Scientist: The target is a bacterial virulence protein, with the sequence MNRGVITISESGTVSIPTDTVWMTMQEIADMYNVFGCYVRKAVKAIFKDGILKEQGVRRHVRKNDRISYDVYSLELVIAVAFRINSIESRAFREFIMQAIIKKQTNRPKLVCLWSKNIMV

The starting minibinder is MPKRYRLRYRDFKGNEREIIIDEEQYEELREDYEEFGKPQAFIALVLLNPEIMRELEQALFRRYGRVTARDFERFFYEEGVEFISVEEV

This is the structural model for those sequences.
Amino acid sequence: MNRGVITISESGTVSIPTDTVWMTMQEIADMYNVFGCYVRKAVKAIFKDGILKEQGVRRHVRKNDRISYDVYSLELVIAVAFRINSIESRAFREFIMQAIIKKQTNRPKLVCLWSKNIMV
Amino acid sequence: MPKRYRLRYRDFKGNEREIIIDEEQYEELREDYEEFGKPQAFIALVLLNPEIMRELEQALFRRYGRVTARDFERFFYEEGVEFISVEEV
Repeated sequence: MNRGVITISESGTVSIPTDTVWMTMQEIADMYNVFGCYVRKAVKAIFKDGILKEQGVRRHVRKNDRISYDVYSLELVIAVAFRINSIESRAFREFIMQAIIKKQTNRPKLVCLWSKNIMV
Repeated sequence: MPKRYRLRYRDFKGNEREIIIDEEQYEELREDYEEFGKPQAFIALVLLNPEIMRELEQALFRRYGRVTARDFERFFYEEGVEFISVEEV
């Protein structure tokens, strides 16, 4: 299965893949530079608290008869960033917030168009 | 009454150690072992002892010149860690 994995460099640079993000717990731990046990506990709490449902955010992948693993969607990866504390998780949270702000500032201003047409 | 467990292990210096943990801590270690394997489970174990963690961070820095979460796992894989026994207390 072709799947995207996000990485964050030691300098804090976020690398966004072209494929749809699906990451294992170990890949999430590596991304945020935290121990796997912290990611497992965060994922357990996210599902227990009902913030996300396992359906749609957790997928079981069978590579062959002997190799299978679970992968987690971008939604889950983001949720984990808010439950752990590392330089990388803070960098990713900031990256997301900036992407949202940038998208809002690129919207056309419909009010300006209406003002020109209506007021005249 | 909550169950308690005596966990015996060999640390990265080769010293035999023990720790008393409760049922929740024991189940979390088991889940870490099942999810990630022995090196990560050992990391979760030593996290329960801040003095051992501090010594380990210093050892990693001397060996690798840095300390990342992945370096802990590599170190334990290379050094060979051992869970000796678990018994209910």

Colleague: Every structure and binding outcome here is computed, not measured.

Scientist: Binder D32, in helix 1, touches target C37 and forms a salt bridge with R40. M53, in helix 3, rests on target F35. Is the D32L, M53I variant predicted to be better, worse or the same?

Colleague: Much worse, with no reliable pose. Leucine cannot pair with arginine, a plausible cause, though M53I may contribute.

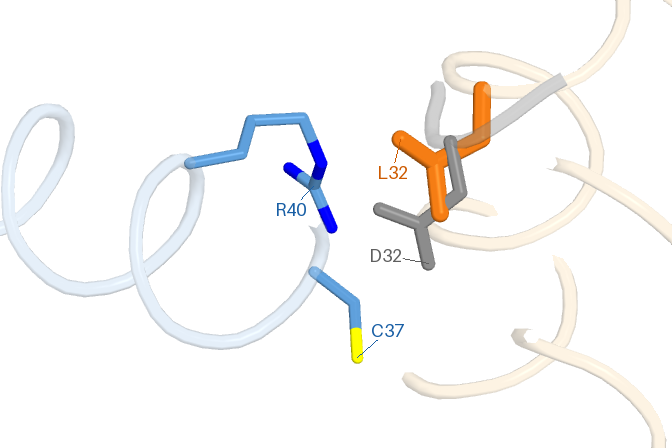
D32L laid onto the earlier pose near target C37 and R40, with the old side chain gray, the new one orange and target residues blue. In every panel, a dashed line is a polar contact in that particular model; the text counts only contacts that most of the models share.

Scientist: E35, in helix 1, lies against target M25 and R40, and A44, in helix 2, against C37. Do E35S and A44V make a better or worse binder?

Colleague: A far worse one, as modelled. S35 only grazes R40, V44 meets target Y38 instead, and binder E28 loses R40 and K41. The bulkier valine may displace the helices.

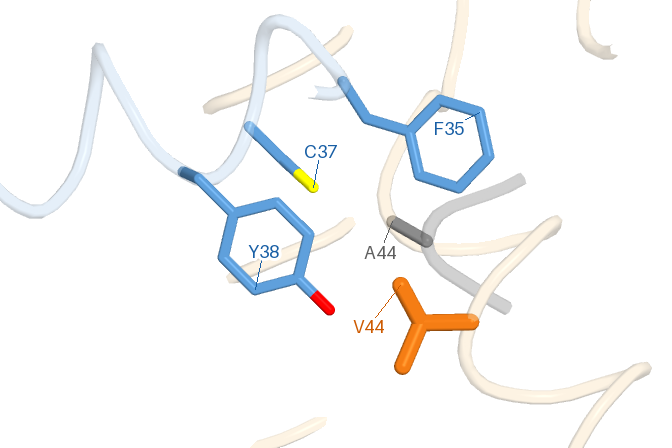
A44V with target F35, C37 and Y38.

Scientist: F36, in helix 1, covers target M25, G36 and R40, while E73, in helix 4, brushes Q26. Would F36Y with E73R hurt?

Colleague: Yes, it's predicted to hurt badly, leaving no dependable pose. The added hydroxyl may not fit, but the charge reversal could also be responsible.

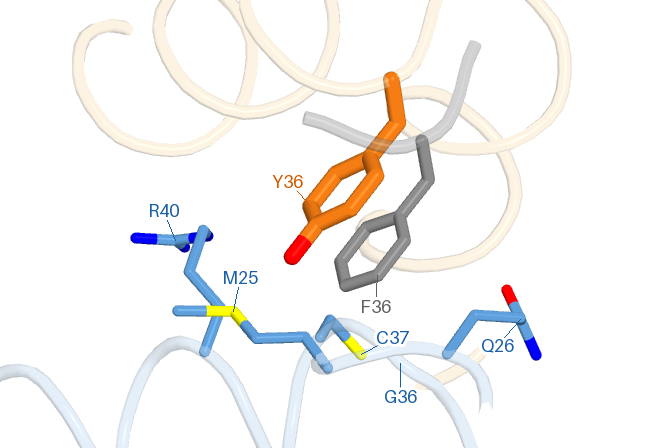
F36Y laid onto the earlier pose near target M25, Q26, G36, C37 and R40.

Scientist: Helix 1's E28 and E31 both pair with target R40 and K44. How is binding affected by E28D and E31D?

Colleague: Hardly at all in the prediction, so we keep the starting design. Both shorter acids lose K44 but hold R40, suggesting that R40 is the more important partner.

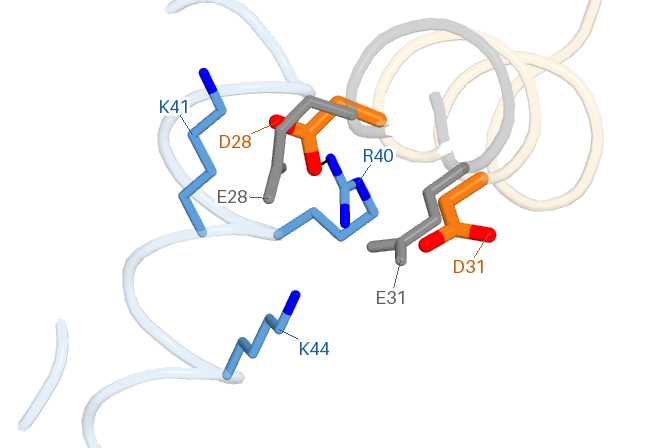
E28D and E31D with target R40, K41 and K44.

Scientist: Does E31S with A44L, replacing that acid and the alanine on target C37, raise, lower or preserve binding?

Colleague: It lowers predicted binding sharply. S31 still touches R40, but both it and binder E28 lack their salt bridges. L44 meets target F35 and Y38, and binder D32 leaves C37. Lost charge and added bulk probably both matter.

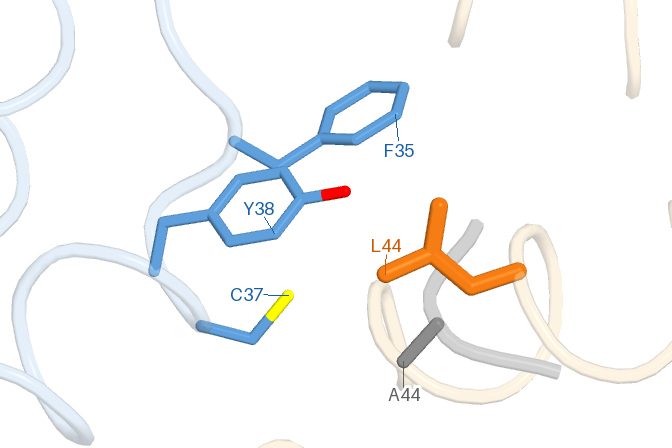
A44L with target F35, C37 and Y38.

Scientist: E28 pairs with target R40 and K44, and F36 covers M25, G36 and R40. How does E28K, F36M compare?

Colleague: It's predicted to be much worse, without a credible pose. Lysine would face positive charges, and methionine lacks the ring's flat surface. Either could be costly.

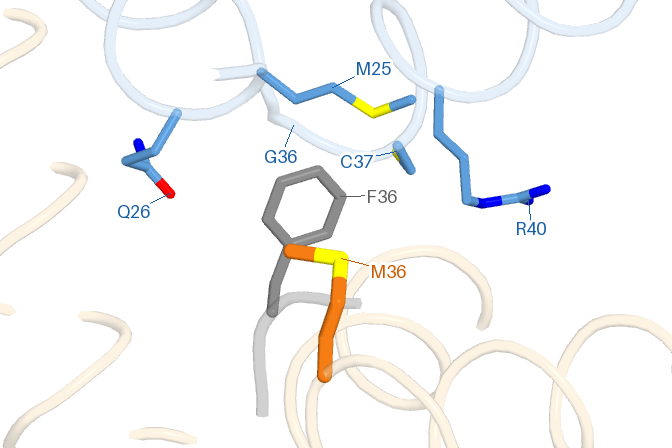
F36M laid onto the earlier pose near target M25, Q26, G36, C37 and R40.

Scientist: N15, in strand 2, has no stable target contact, and loop residue R66 just brushes target E10. Do N15R and R66H give a better or worse binder?

Colleague: A better one by prediction, and it becomes the working design. Neither new residue consistently touches the target, so the contacts don't explain the gain.

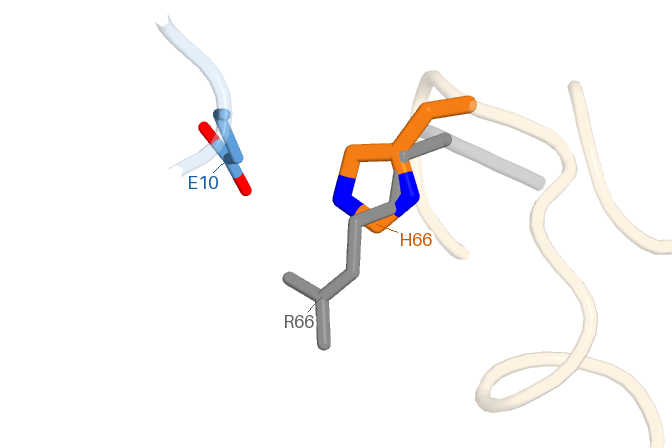
R66H with target E10.

Scientist: Would E28D with F36N hurt? Both old residues touch target R40, with E28 also reaching K44 and F36 covering M25 and G36.

Colleague: Yes, severely, in the model. The pose shifts, D28 pairs with K41 instead, N36 keeps only R40, and binder E31 loses R40. Since E28D was tolerated earlier, losing the ring is the likelier cause.

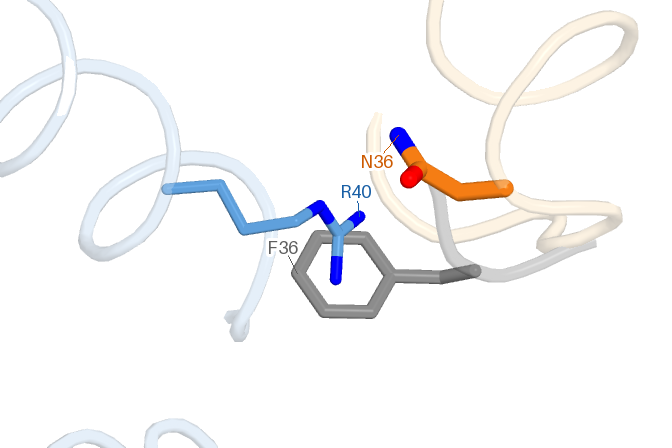
F36N near target R40, with the old binder laid onto the new pose.

Scientist: E35 touches target M25. A69, in helix 4, nestles against N33, V34 and F35, with a backbone hydrogen bond to N33. What do E35F and A69L do to binding?

Colleague: They're expected to damage it heavily, and no reliable pose emerges. Leucine may be too large for that close approach, though E35F also adds bulk.

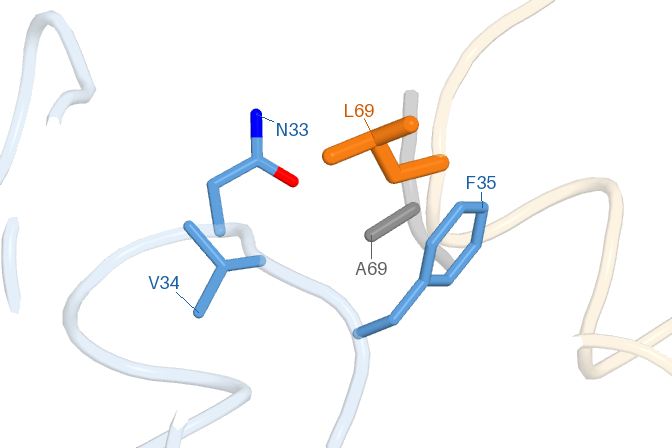
A69L with target N33, V34 and F35.

Scientist: In helix 2, I43 rests on target F35 and A44 on C37. Does I43L with A44Q raise, lower or preserve binding?

Colleague: It lowers computed binding greatly, with no trustworthy pose. Crowding at 44 would fit the valine and leucine variants, but each carries another mutation.

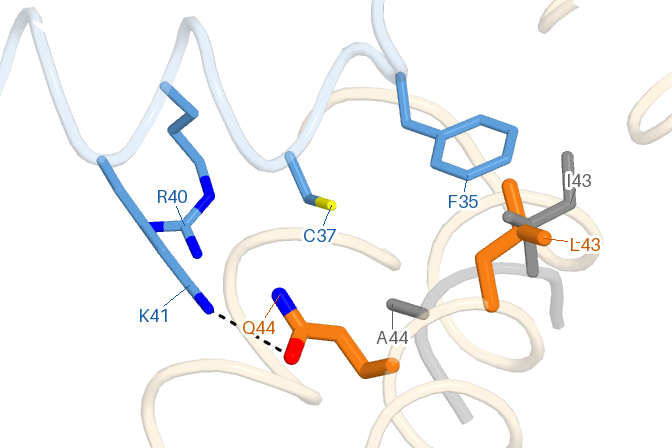
A44Q and I43L with target F35, C37, R40 and K41.

Scientist: E28 pairs with target R40 and K44, while E73 sits near another acid, target D30. Is E28D, E73I better, worse or the same?

Colleague: Predicted better, and it's now the working design. D28 drops K44 but lies against R40, keeping the salt bridge and backbone hydrogen bond. I73 makes no stable contact. Relieving repulsion from D30 may help, though neither mutation is tested alone.

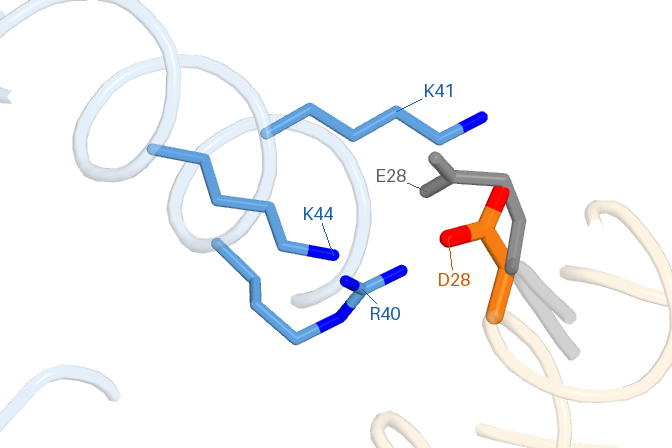
E28D with target R40, K41 and K44.

Scientist: In helix 4, R70 now hydrogen-bonds to target D30 and N33 and pairs with E88, while F72 rests on F35. What sort of binder do R70S and F72M make?

Colleague: A much worse one, computationally. M72 still touches F35, but S70 only skims N33, and binder A69 stops packing there. Serine's lack of reach and charge is the likelier problem.

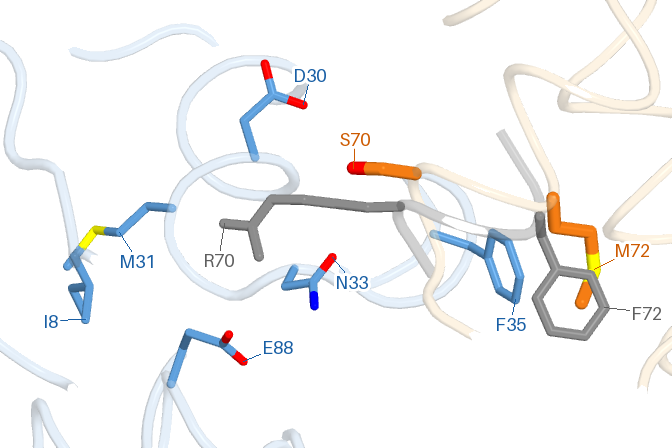
R70S and F72M with target I8, D30, M31, N33, F35 and E88.

Scientist: Would E35N and A44G hurt, given that the old residues touch target M25 and C37, respectively?

Colleague: Yes, they're predicted to. Both contacts fade. Around target R40, binder D28 loses its backbone hydrogen bond, E31 its salt bridge and F36 its packing, although D32 gains contact and D28 reaches K44. Glycine may leave a gap and loosen the helix.

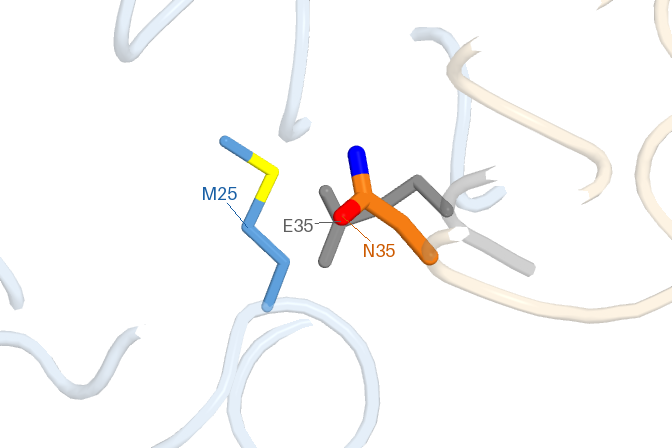
E35N with target M25.

Scientist: D22, in strand 2, and M53 have no lasting target contact in the working design. How do D22T and M53V affect binding?

Colleague: Not appreciably, by prediction. Neither replacement engages the target, which probably explains the tolerance. We don't keep them.

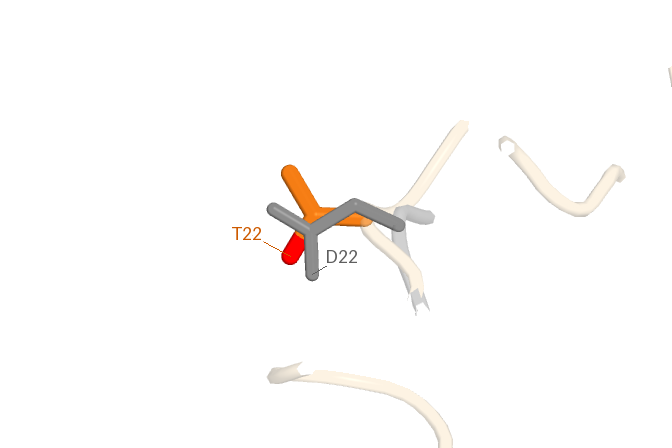
D22T, with no target residue close enough to draw.

Scientist: E16, in strand 2, and P39, in helix 2, also lack stable target contacts. Do E16I and P39L raise, lower or preserve binding?

Colleague: They lower it in the model. Neither gains a contact, yet binder D28 loses its backbone hydrogen bond to target R40, and L47 leaves Y38. The cause seems indirect, perhaps a change in how helix 2 sits without proline.

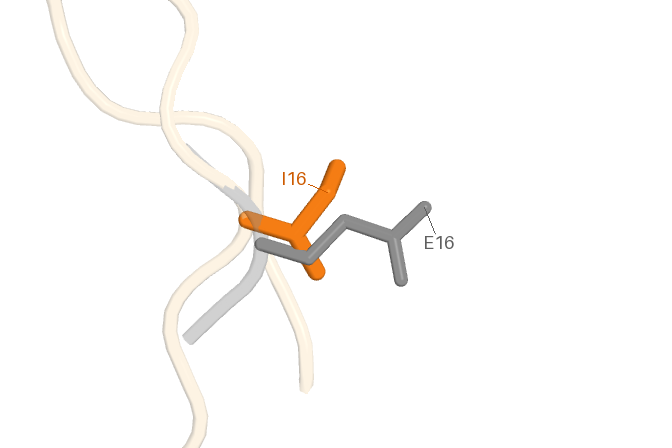
E16I, with no target residue close enough to draw.

Scientist: E35 touches target M25, and F61, in helix 3, has no regular target contact. How does E35N, F61Y compare?

Colleague: About the same, as predicted, so the working design stays. Y61 remains uninvolved, N35 grazes M25 and Q26, and the contacts around R40 rearrange as they did alongside A44G. That points toward glycine as the cause of the earlier loss.

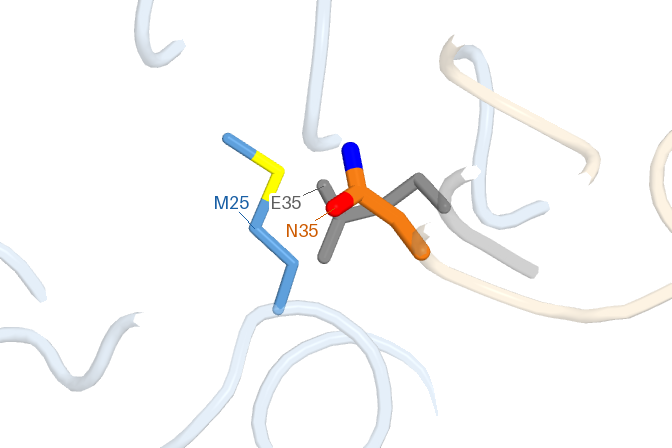
E35N with target M25.

Scientist: Is the binder better or worse with E35N and R63K, at another helix 3 position without a stable target contact?

Colleague: Neither; it's expected to stay comparable and isn't adopted. K63 makes no lasting contact, and the same rearrangement appears. E35's packing on target M25 seems dispensable.

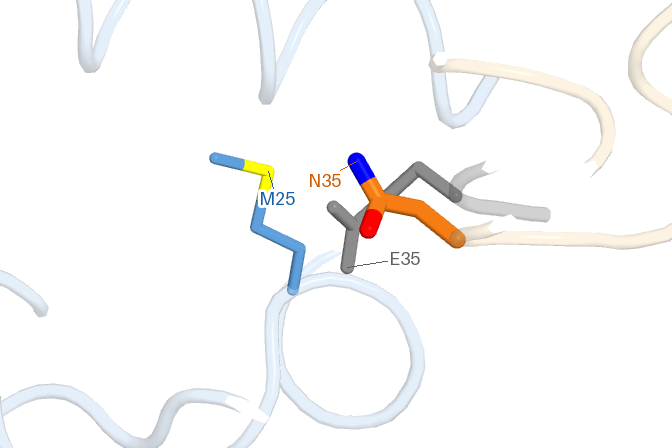
E35N with target M25.

Scientist: F42, in helix 2, and H66, in the loop, don't consistently touch the target. Would F42M with H66K hurt?

Colleague: Yes, greatly, according to the prediction. K66 gains a salt bridge to target E10, but binder D28 stops packing on R40 and L47 on Y38. M42 makes no stable contact, so perhaps the phenylalanine supported the fold, though H66K can't be excluded.

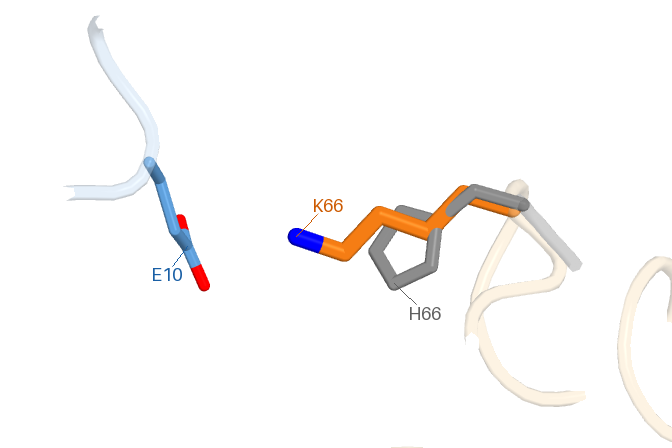
H66K with target E10.

Scientist: Which design is best overall?

Colleague: The one carrying N15R, E28D, R66H and E73I, predicted to bind better than the start and modelled with a confident interface: MPKRYRLRYRDFKGREREIIIDEEQYEDLREDYEEFGKPQAFIALVLLNPEIMRELEQALFRRYGHVTARDFIRFFYEEGVEFISVEEV

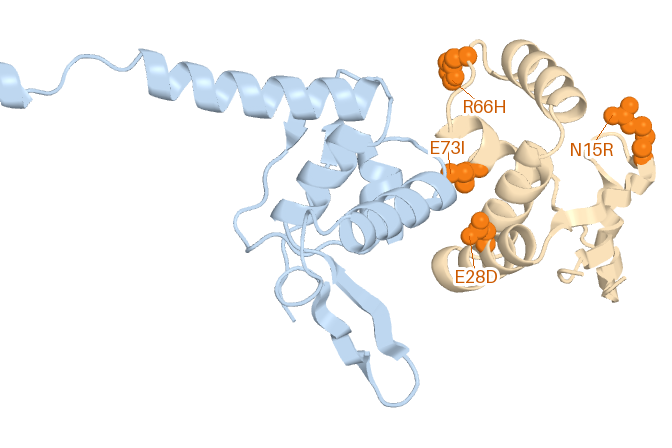
The final complex, with the target pale blue, the binder pale orange and side chains that differ from the start as orange spheres.

Scientist: What does this target want from a binder?

Colleague: The predictions favor acids at binder positions 28, 31 and 32 around target R40, with phenylalanine at 36 covering M25, G36 and R40. Binder Q40 hydrogen-bonds to the target's G36 backbone. Hydrophobic I43, L47 and F72 gather around target F35, alanines at 44 and 69 allow a close fit, and R70 reaches target D30, N33 and E88.

Because mutations come in pairs, individual preferences are inferences. Positions 22, 35, 53, 61 and 63 tolerate some change. The predictions argue against removing the acids facing R40, replacing F36 or R70, enlarging either alanine, putting glycine at 44 or keeping an acid at 73. Residues without target contacts, such as P39 and F42, also deserve caution, since they may hold the interface in shape.